Client: Which surface does this antibody Fv cover on its target, a winged helix family transcriptional regulator from Lachnospiraceae?

The target: MGKMLVISFKDDNDEKVFHEVVNLLEQYEFQDMKEIKYQPVLTFDNFVVDPQELSVKKDGRLLDFNYREFSLLYLLASHKGMVFKYDYLYEILWGDHYIQETNSNITSLVSGVRTMIEKDTKHPRYILTVRGIGYRFNASYSEST

The starting design: VH: QVQLQESGPGLVKPSETLSLTCTVSGFSGRGTIWHWVRQAPGKGLEWLGVINSLGAALYNTPFTSRLTISVDTSKNQFSLKLSSVTAADTAVYYCAREIVDALAHWGQGTLVTVSS VL: EIVLTQSPDFQSVTPKEKVTITCRASQSVSSYLHWYQQKPDQSPKLLIKHASTLQSGIPSRFSGSGSGTDFTLTINSLEAEDAATYYCQQSKSELWTFGQGTKLEIK

Consultant: It covers a mostly helical patch and the adjoining loops, where aromatic side chains mix with charged ones. All structures and binding changes here are computed, and none has been checked by measurement. Binder residues carry H: for the heavy chain or L: for the light, target residues have no prefix, and numbering is sequential along each chain.

Client: In CDR-H3, H:Val100 rests against Trp94 and Asp96 and shares a backbone hydrogen bond with Trp94. What does H:p.Val100Ile do?

Consultant: This candidate ranks far worse than the start, which remains the running best. It cannot be placed reliably on the target, perhaps because the extra carbon has no room.

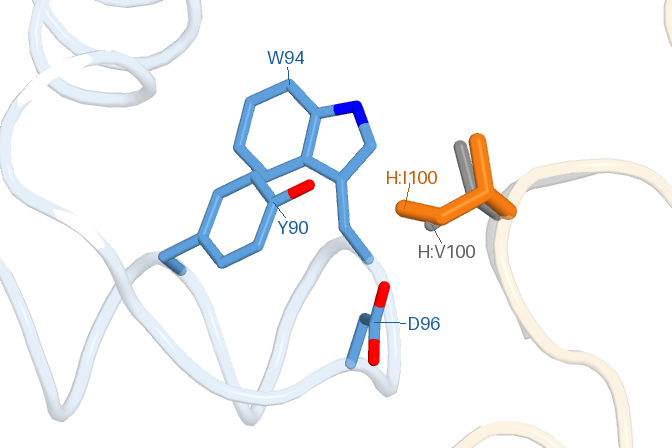
H:p.Val100Ile overlaid on the earlier pose near Tyr90, Trp94 and Asp96, with the old side chain gray, the new orange and target residues blue. These views use one predicted model apiece and draw its polar contacts as dashes; the description keeps to bonds found in a majority of the models.

Client: Its neighbor H:Asp101 forms a salt bridge with Arg68. How about H:p.Asp101Trp?

Consultant: The predicted effect is strongly negative. No dependable binding geometry emerges, plausibly because a bulky neutral ring replaces the charge that complements Arg68.

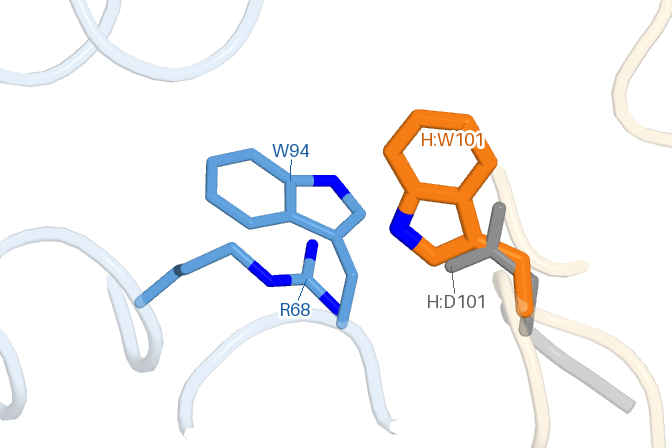
H:p.Asp101Trp beside Arg68 and Trp94.

Client: And H:p.Ala57Phe, where the CDR-H2 alanine only grazes the target's Leu54?

Consultant: It is predicted to bind much more weakly. Its placement is uncertain; the ring may be too large for this part of the loop.

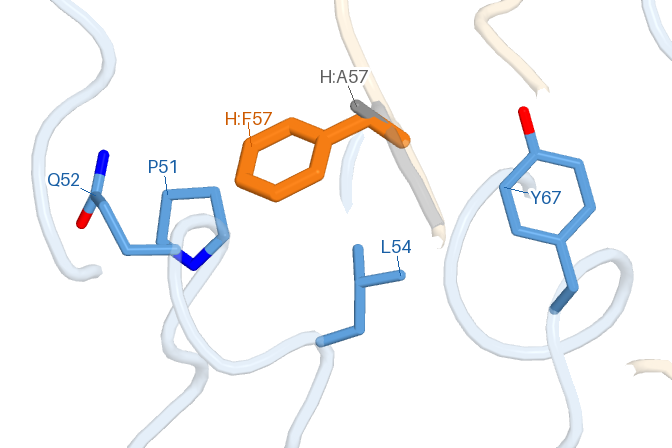
H:p.Ala57Phe overlaid on the earlier pose near Pro51, Gln52, Leu54 and Tyr67.

Client: In CDR-L3, L:Glu94 hydrogen-bonds to the backbone of Tyr67. What happens with L:p.Glu94Asp?

Consultant: It ranks far better and becomes the running best. Aspartate keeps the hydrogen bond and also nestles against Asn66 and Tyr67, while H:Ala56 gains packing with Tyr67. The shorter side chain probably allows a closer fit with the same charge.

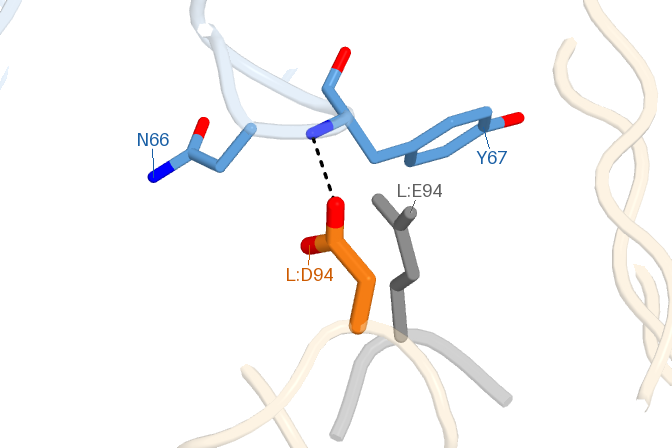
L:p.Glu94Asp beside Asn66 and Tyr67.

Client: Building on that, what about H:p.Val50Tyr? This CDR-H2 valine leans on Tyr67.

Consultant: Predicted binding is much weaker. The candidate has no trustworthy pose, which suggests that a second aromatic ring crowds Tyr67.

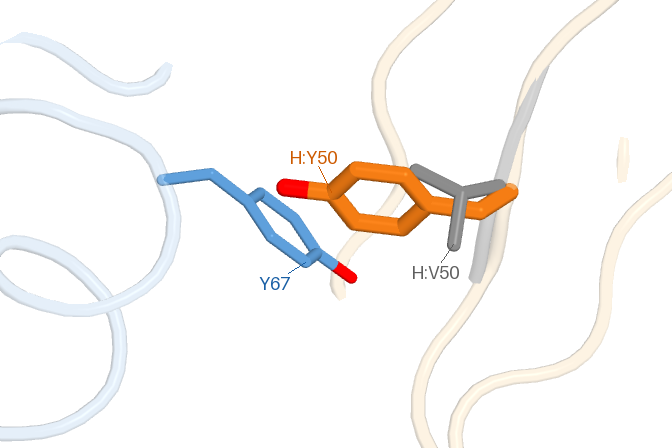
H:p.Val50Tyr overlaid on the earlier pose near Tyr67.

Client: H:Arg97 in CDR-H3 hydrogen-bonds to the backbone of Gly95. How does H:p.Arg97Ser fare?

Consultant: It ranks about level, so the running best keeps arginine. Serine makes no lasting target contact, while H:Arg30 gains packing against Glu91. The lost bond may be worth little, or that gain may offset it.

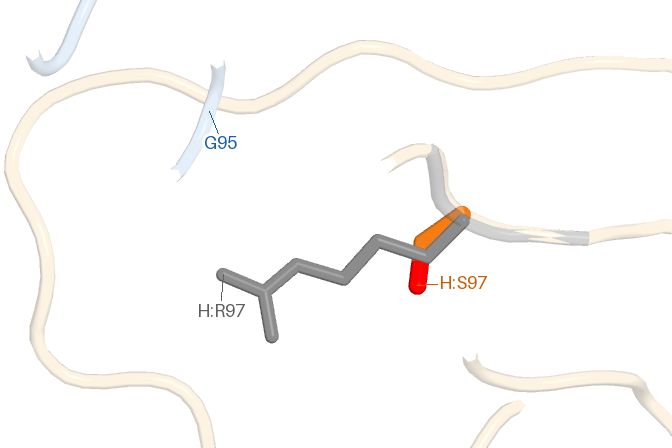
H:p.Arg97Ser beside Gly95.

Client: L:Asp94 now touches Asn66 and Tyr67 and bonds to the latter's backbone. What of L:p.Asp94His?

Consultant: The predicted effect is negative, and aspartate stays. Histidine retains only the Asn66 contact. Both acidic residues make the backbone hydrogen bond, so losing it, along with the Tyr67 packing, is a likely cause.

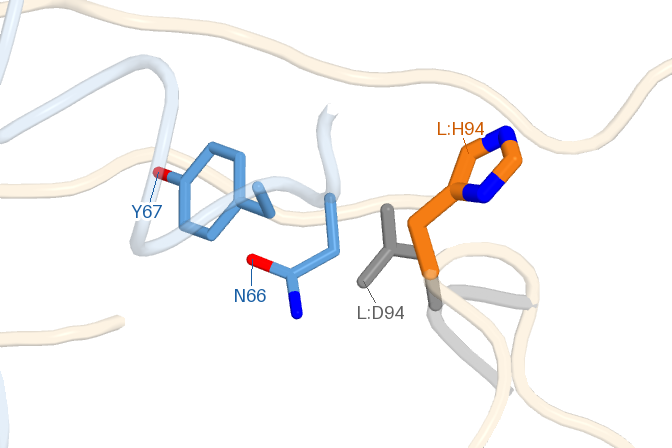
L:p.Asp94His beside Asn66 and Tyr67.

Client: H:Leu58 in CDR-H2 lies against the target's Leu54 and Tyr67. What does H:p.Leu58Val change?

Consultant: The candidate ranks far worse. Valine holds no steady contact, the binder shifts, and H:Ala56 loses its packing with Tyr67. Valine seems too short to reach this hydrophobic patch.

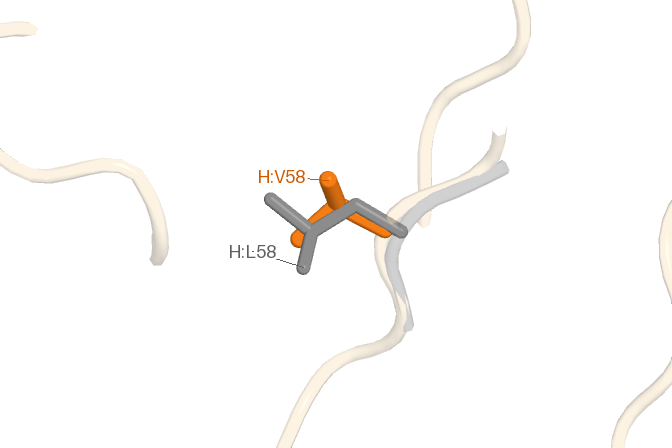
H:p.Leu58Val, with the previous binder overlaid on the new pose.

Client: Suppose H:p.Val100Ile is made in the current running best, where the valine still meets Trp94 and Asp96?

Consultant: It is predicted to bind far more weakly here too. Isoleucine keeps the backbone hydrogen bond and the Asp96 contact but loses the packing against Trp94. That points to side-chain shape mattering even when the backbone bond survives.

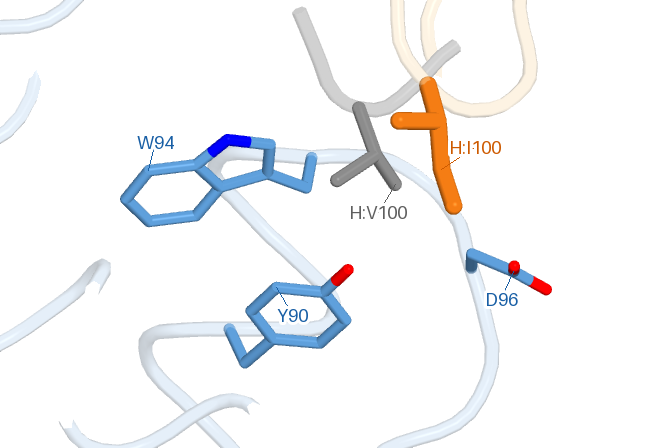
H:p.Val100Ile beside Tyr90, Trp94 and Asp96.

Client: Back at H:Leu58, with its contacts to Leu54 and Tyr67, what about H:p.Leu58Phe?

Consultant: The predicted effect is strongly negative, and no reliable complex emerges. Since both a smaller and a larger hydrophobic residue fare poorly, the site probably needs leucine's particular reach and shape.

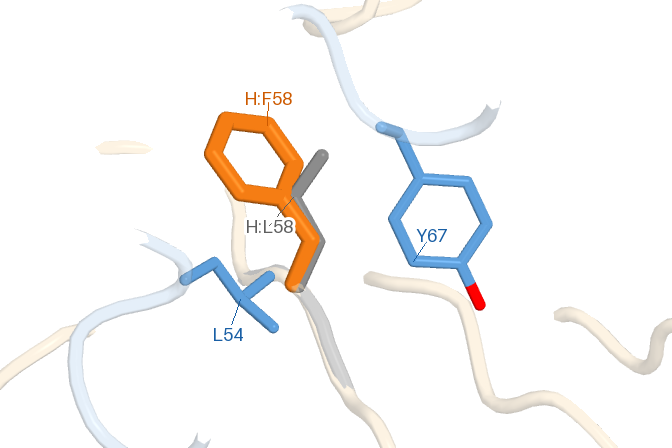
H:p.Leu58Phe overlaid on the earlier pose near Leu54 and Tyr67.

Client: And H:p.Val50Leu, at the valine that leans on Tyr67?

Consultant: It ranks far worse. Leucine still touches Tyr67, but H:Leu54 loses contact with Ser71. As with tyrosine here, added bulk may disturb how CDR-H2 sits, though that contact change hardly explains so large a drop.

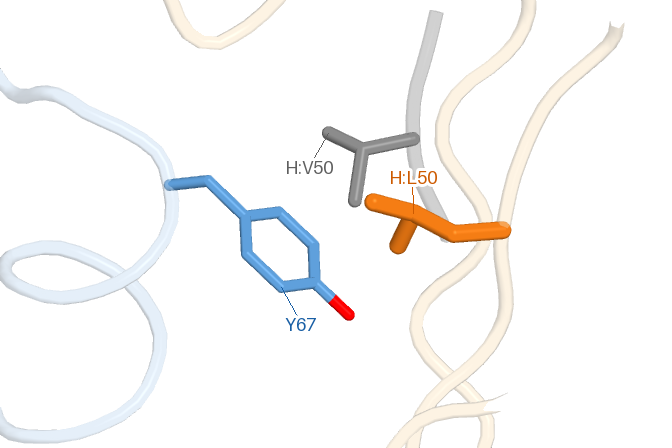
H:p.Val50Leu beside Tyr67.

Client: In CDR-H1, H:Ile33 rests on Trp94. How does H:p.Ile33Tyr compare?

Consultant: Much weaker binding is predicted. The binder's position is unresolved, possibly because tyrosine overfills the space beside Trp94.

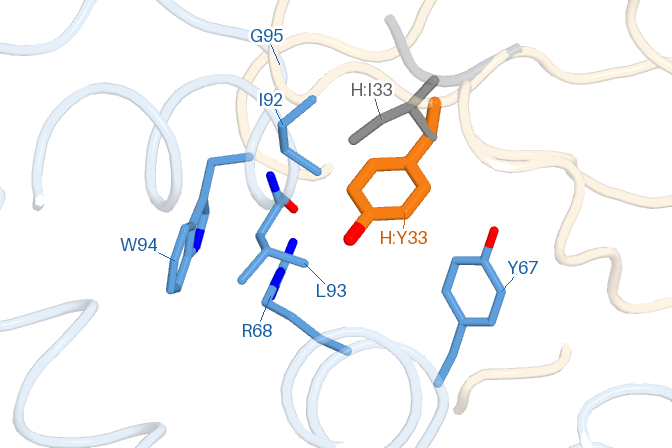
H:p.Ile33Tyr overlaid on the earlier pose near Tyr67, Arg68, Ile92, Leu93, Trp94 and Gly95.

Client: Nearby, H:Gly31 just brushes Glu91, Ile92 and Gly95. What about H:p.Gly31Asp?

Consultant: That candidate ranks far worse and lacks a convincing pose. Aspartate might crowd the surface, repel Glu91 or restrict the loop's backbone; this mutation cannot separate those causes.

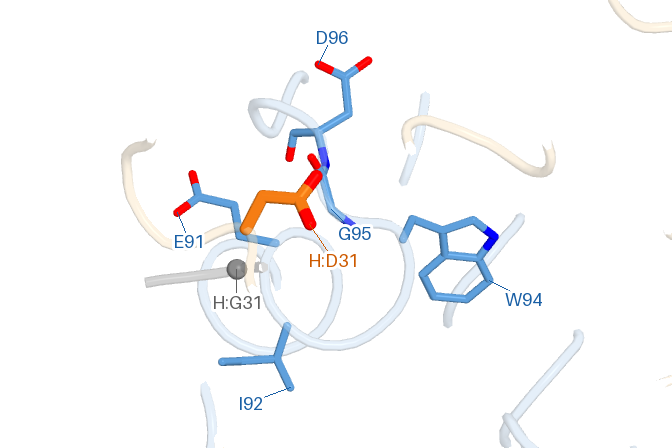
H:p.Gly31Asp overlaid on the earlier pose near Glu91, Ile92, Trp94, Gly95 and Asp96.

Client: H:Thr32, also in CDR-H1, has no consistent target contact. What does H:p.Thr32Gly do?

Consultant: The predicted effect is positive, and the mutation joins L:p.Glu94Asp in the running best. Glycine has no consistent contact either, so contacts do not explain the gain. It may let the loop settle more comfortably.

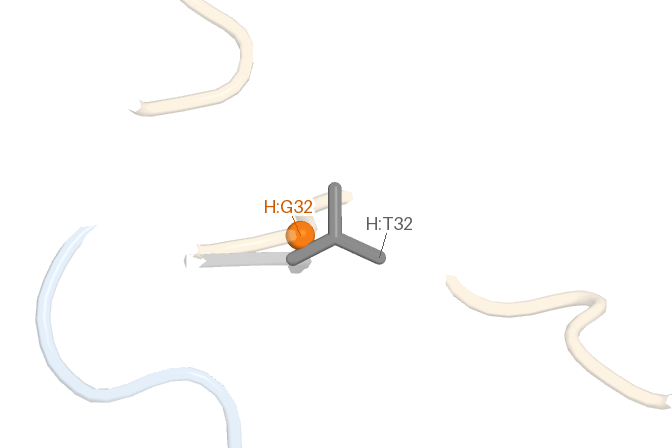
H:p.Thr32Gly, with no target residue near enough to show.

Client: H:Ala56 in CDR-H2 touches Tyr67 and hydrogen-bonds to it through its own backbone. And H:p.Ala56Leu?

Consultant: It is predicted to bind more tightly and is carried forward. The hydrogen bond remains, while leucine trades the Tyr67 packing for Pro51, Leu54, Phe70, Ser71 and Tyr74. Covering this largely hydrophobic patch probably supplies the gain. Framework residue H:Asp72 also no longer sits close to the like-charged Glu35, which may help.

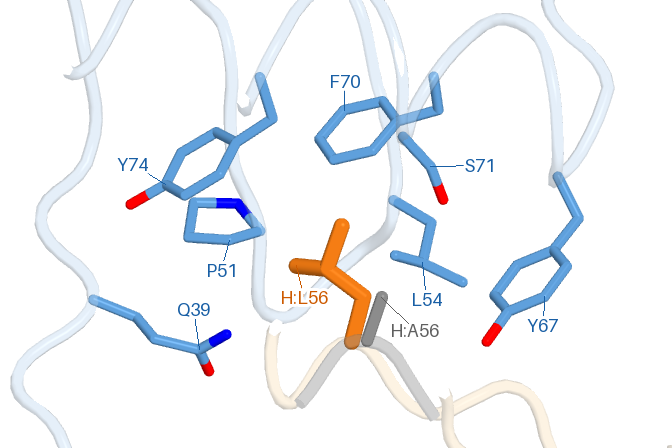
H:p.Ala56Leu among Gln39, Pro51, Leu54, Tyr67, Phe70, Ser71 and Tyr74.

Client: H:Arg30 in CDR-H1 forms salt bridges with Asp87 and Glu91 and lies against Tyr88. What happens with H:p.Arg30Phe?

Consultant: Predicted binding is essentially unchanged, so arginine stays. Phenylalanine contacts Asp87, Tyr88, Glu91 and Ile92, and that broader packing may make up for the salt bridges.

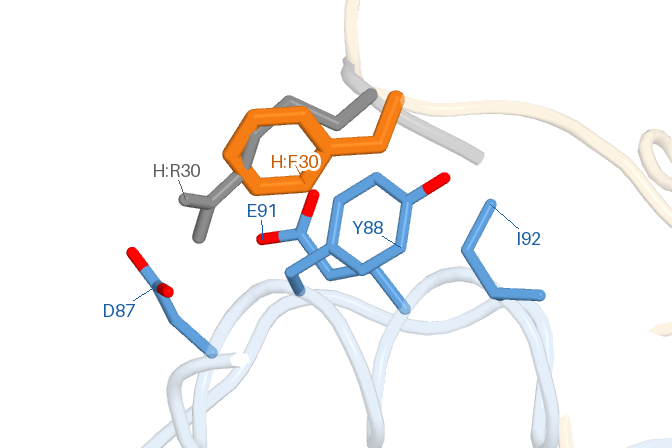
H:p.Arg30Phe beside Asp87, Tyr88, Glu91 and Ile92.

Client: And H:p.Arg30Asn, replacing the same salt-bridging arginine?

Consultant: It ranks about the same and is not kept. Asparagine touches Tyr88 and hydrogen-bonds to Glu91. With three such different residues ranking alike, the salt bridges appear dispensable.

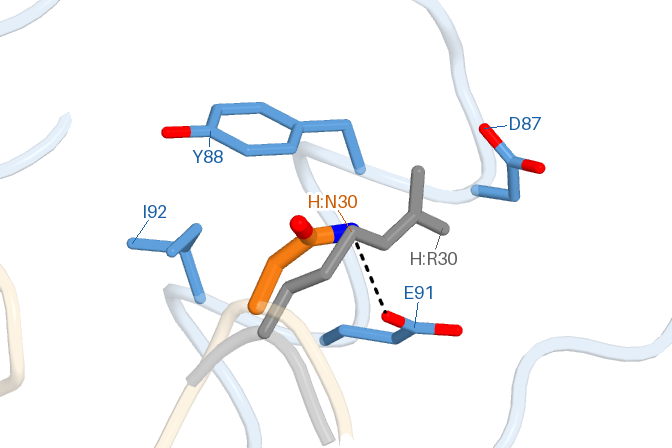
H:p.Arg30Asn beside Asp87, Tyr88, Glu91 and Ile92.

Client: Which candidate ranks best overall?

Consultant: The one combining L:p.Glu94Asp, H:p.Thr32Gly and H:p.Ala56Leu. It ranks far better than the start, and its interface is predicted with confidence.

Its sequence: VH: QVQLQESGPGLVKPSETLSLTCTVSGFSGRGGIWHWVRQAPGKGLEWLGVINSLGLALYNTPFTSRLTISVDTSKNQFSLKLSSVTAADTAVYYCAREIVDALAHWGQGTLVTVSS VL: EIVLTQSPDFQSVTPKEKVTITCRASQSVSSYLHWYQQKPDQSPKLLIKHASTLQSGIPSRFSGSGSGTDFTLTINSLEAEDAATYYCQQSKSDLWTFGQGTKLEIK

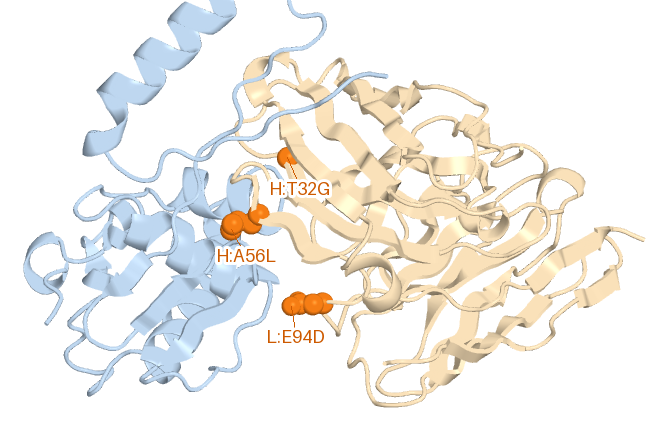
The whole final complex, with the target pale blue, the binder pale orange and side chains that differ from the start as orange spheres.

Client: So what does this target want from a binder?

Consultant: The predictions favor a close fit around Tyr67 and Trp94. On the Tyr67 side, that means a compact valine at H:50, leucines at H:56 and H:58 to cover the hydrophobic surface, and a short acidic residue at L:94 to meet the backbone. H:Asn52 and H:Leu54 also make contacts there, though no candidate varies them. Around Trp94, the predictions favor H:Ile33 and H:Val100, with H:Asp101 pairing with nearby Arg68, as H:Glu98 also does in the best design. Glycine is preferred at H:31 and H:32, while H:30 and H:97 tolerate the replacements tried.

They disfavor extra bulk at H:33, H:50, H:57 and H:100, where even one added carbon can be costly. They also weigh against valine or phenylalanine at H:58, aspartate at H:31, tryptophan at H:101 and histidine at L:94. Among these candidates, a larger side chain improves predicted binding only at H:56, where a hydrophobic patch lies within reach.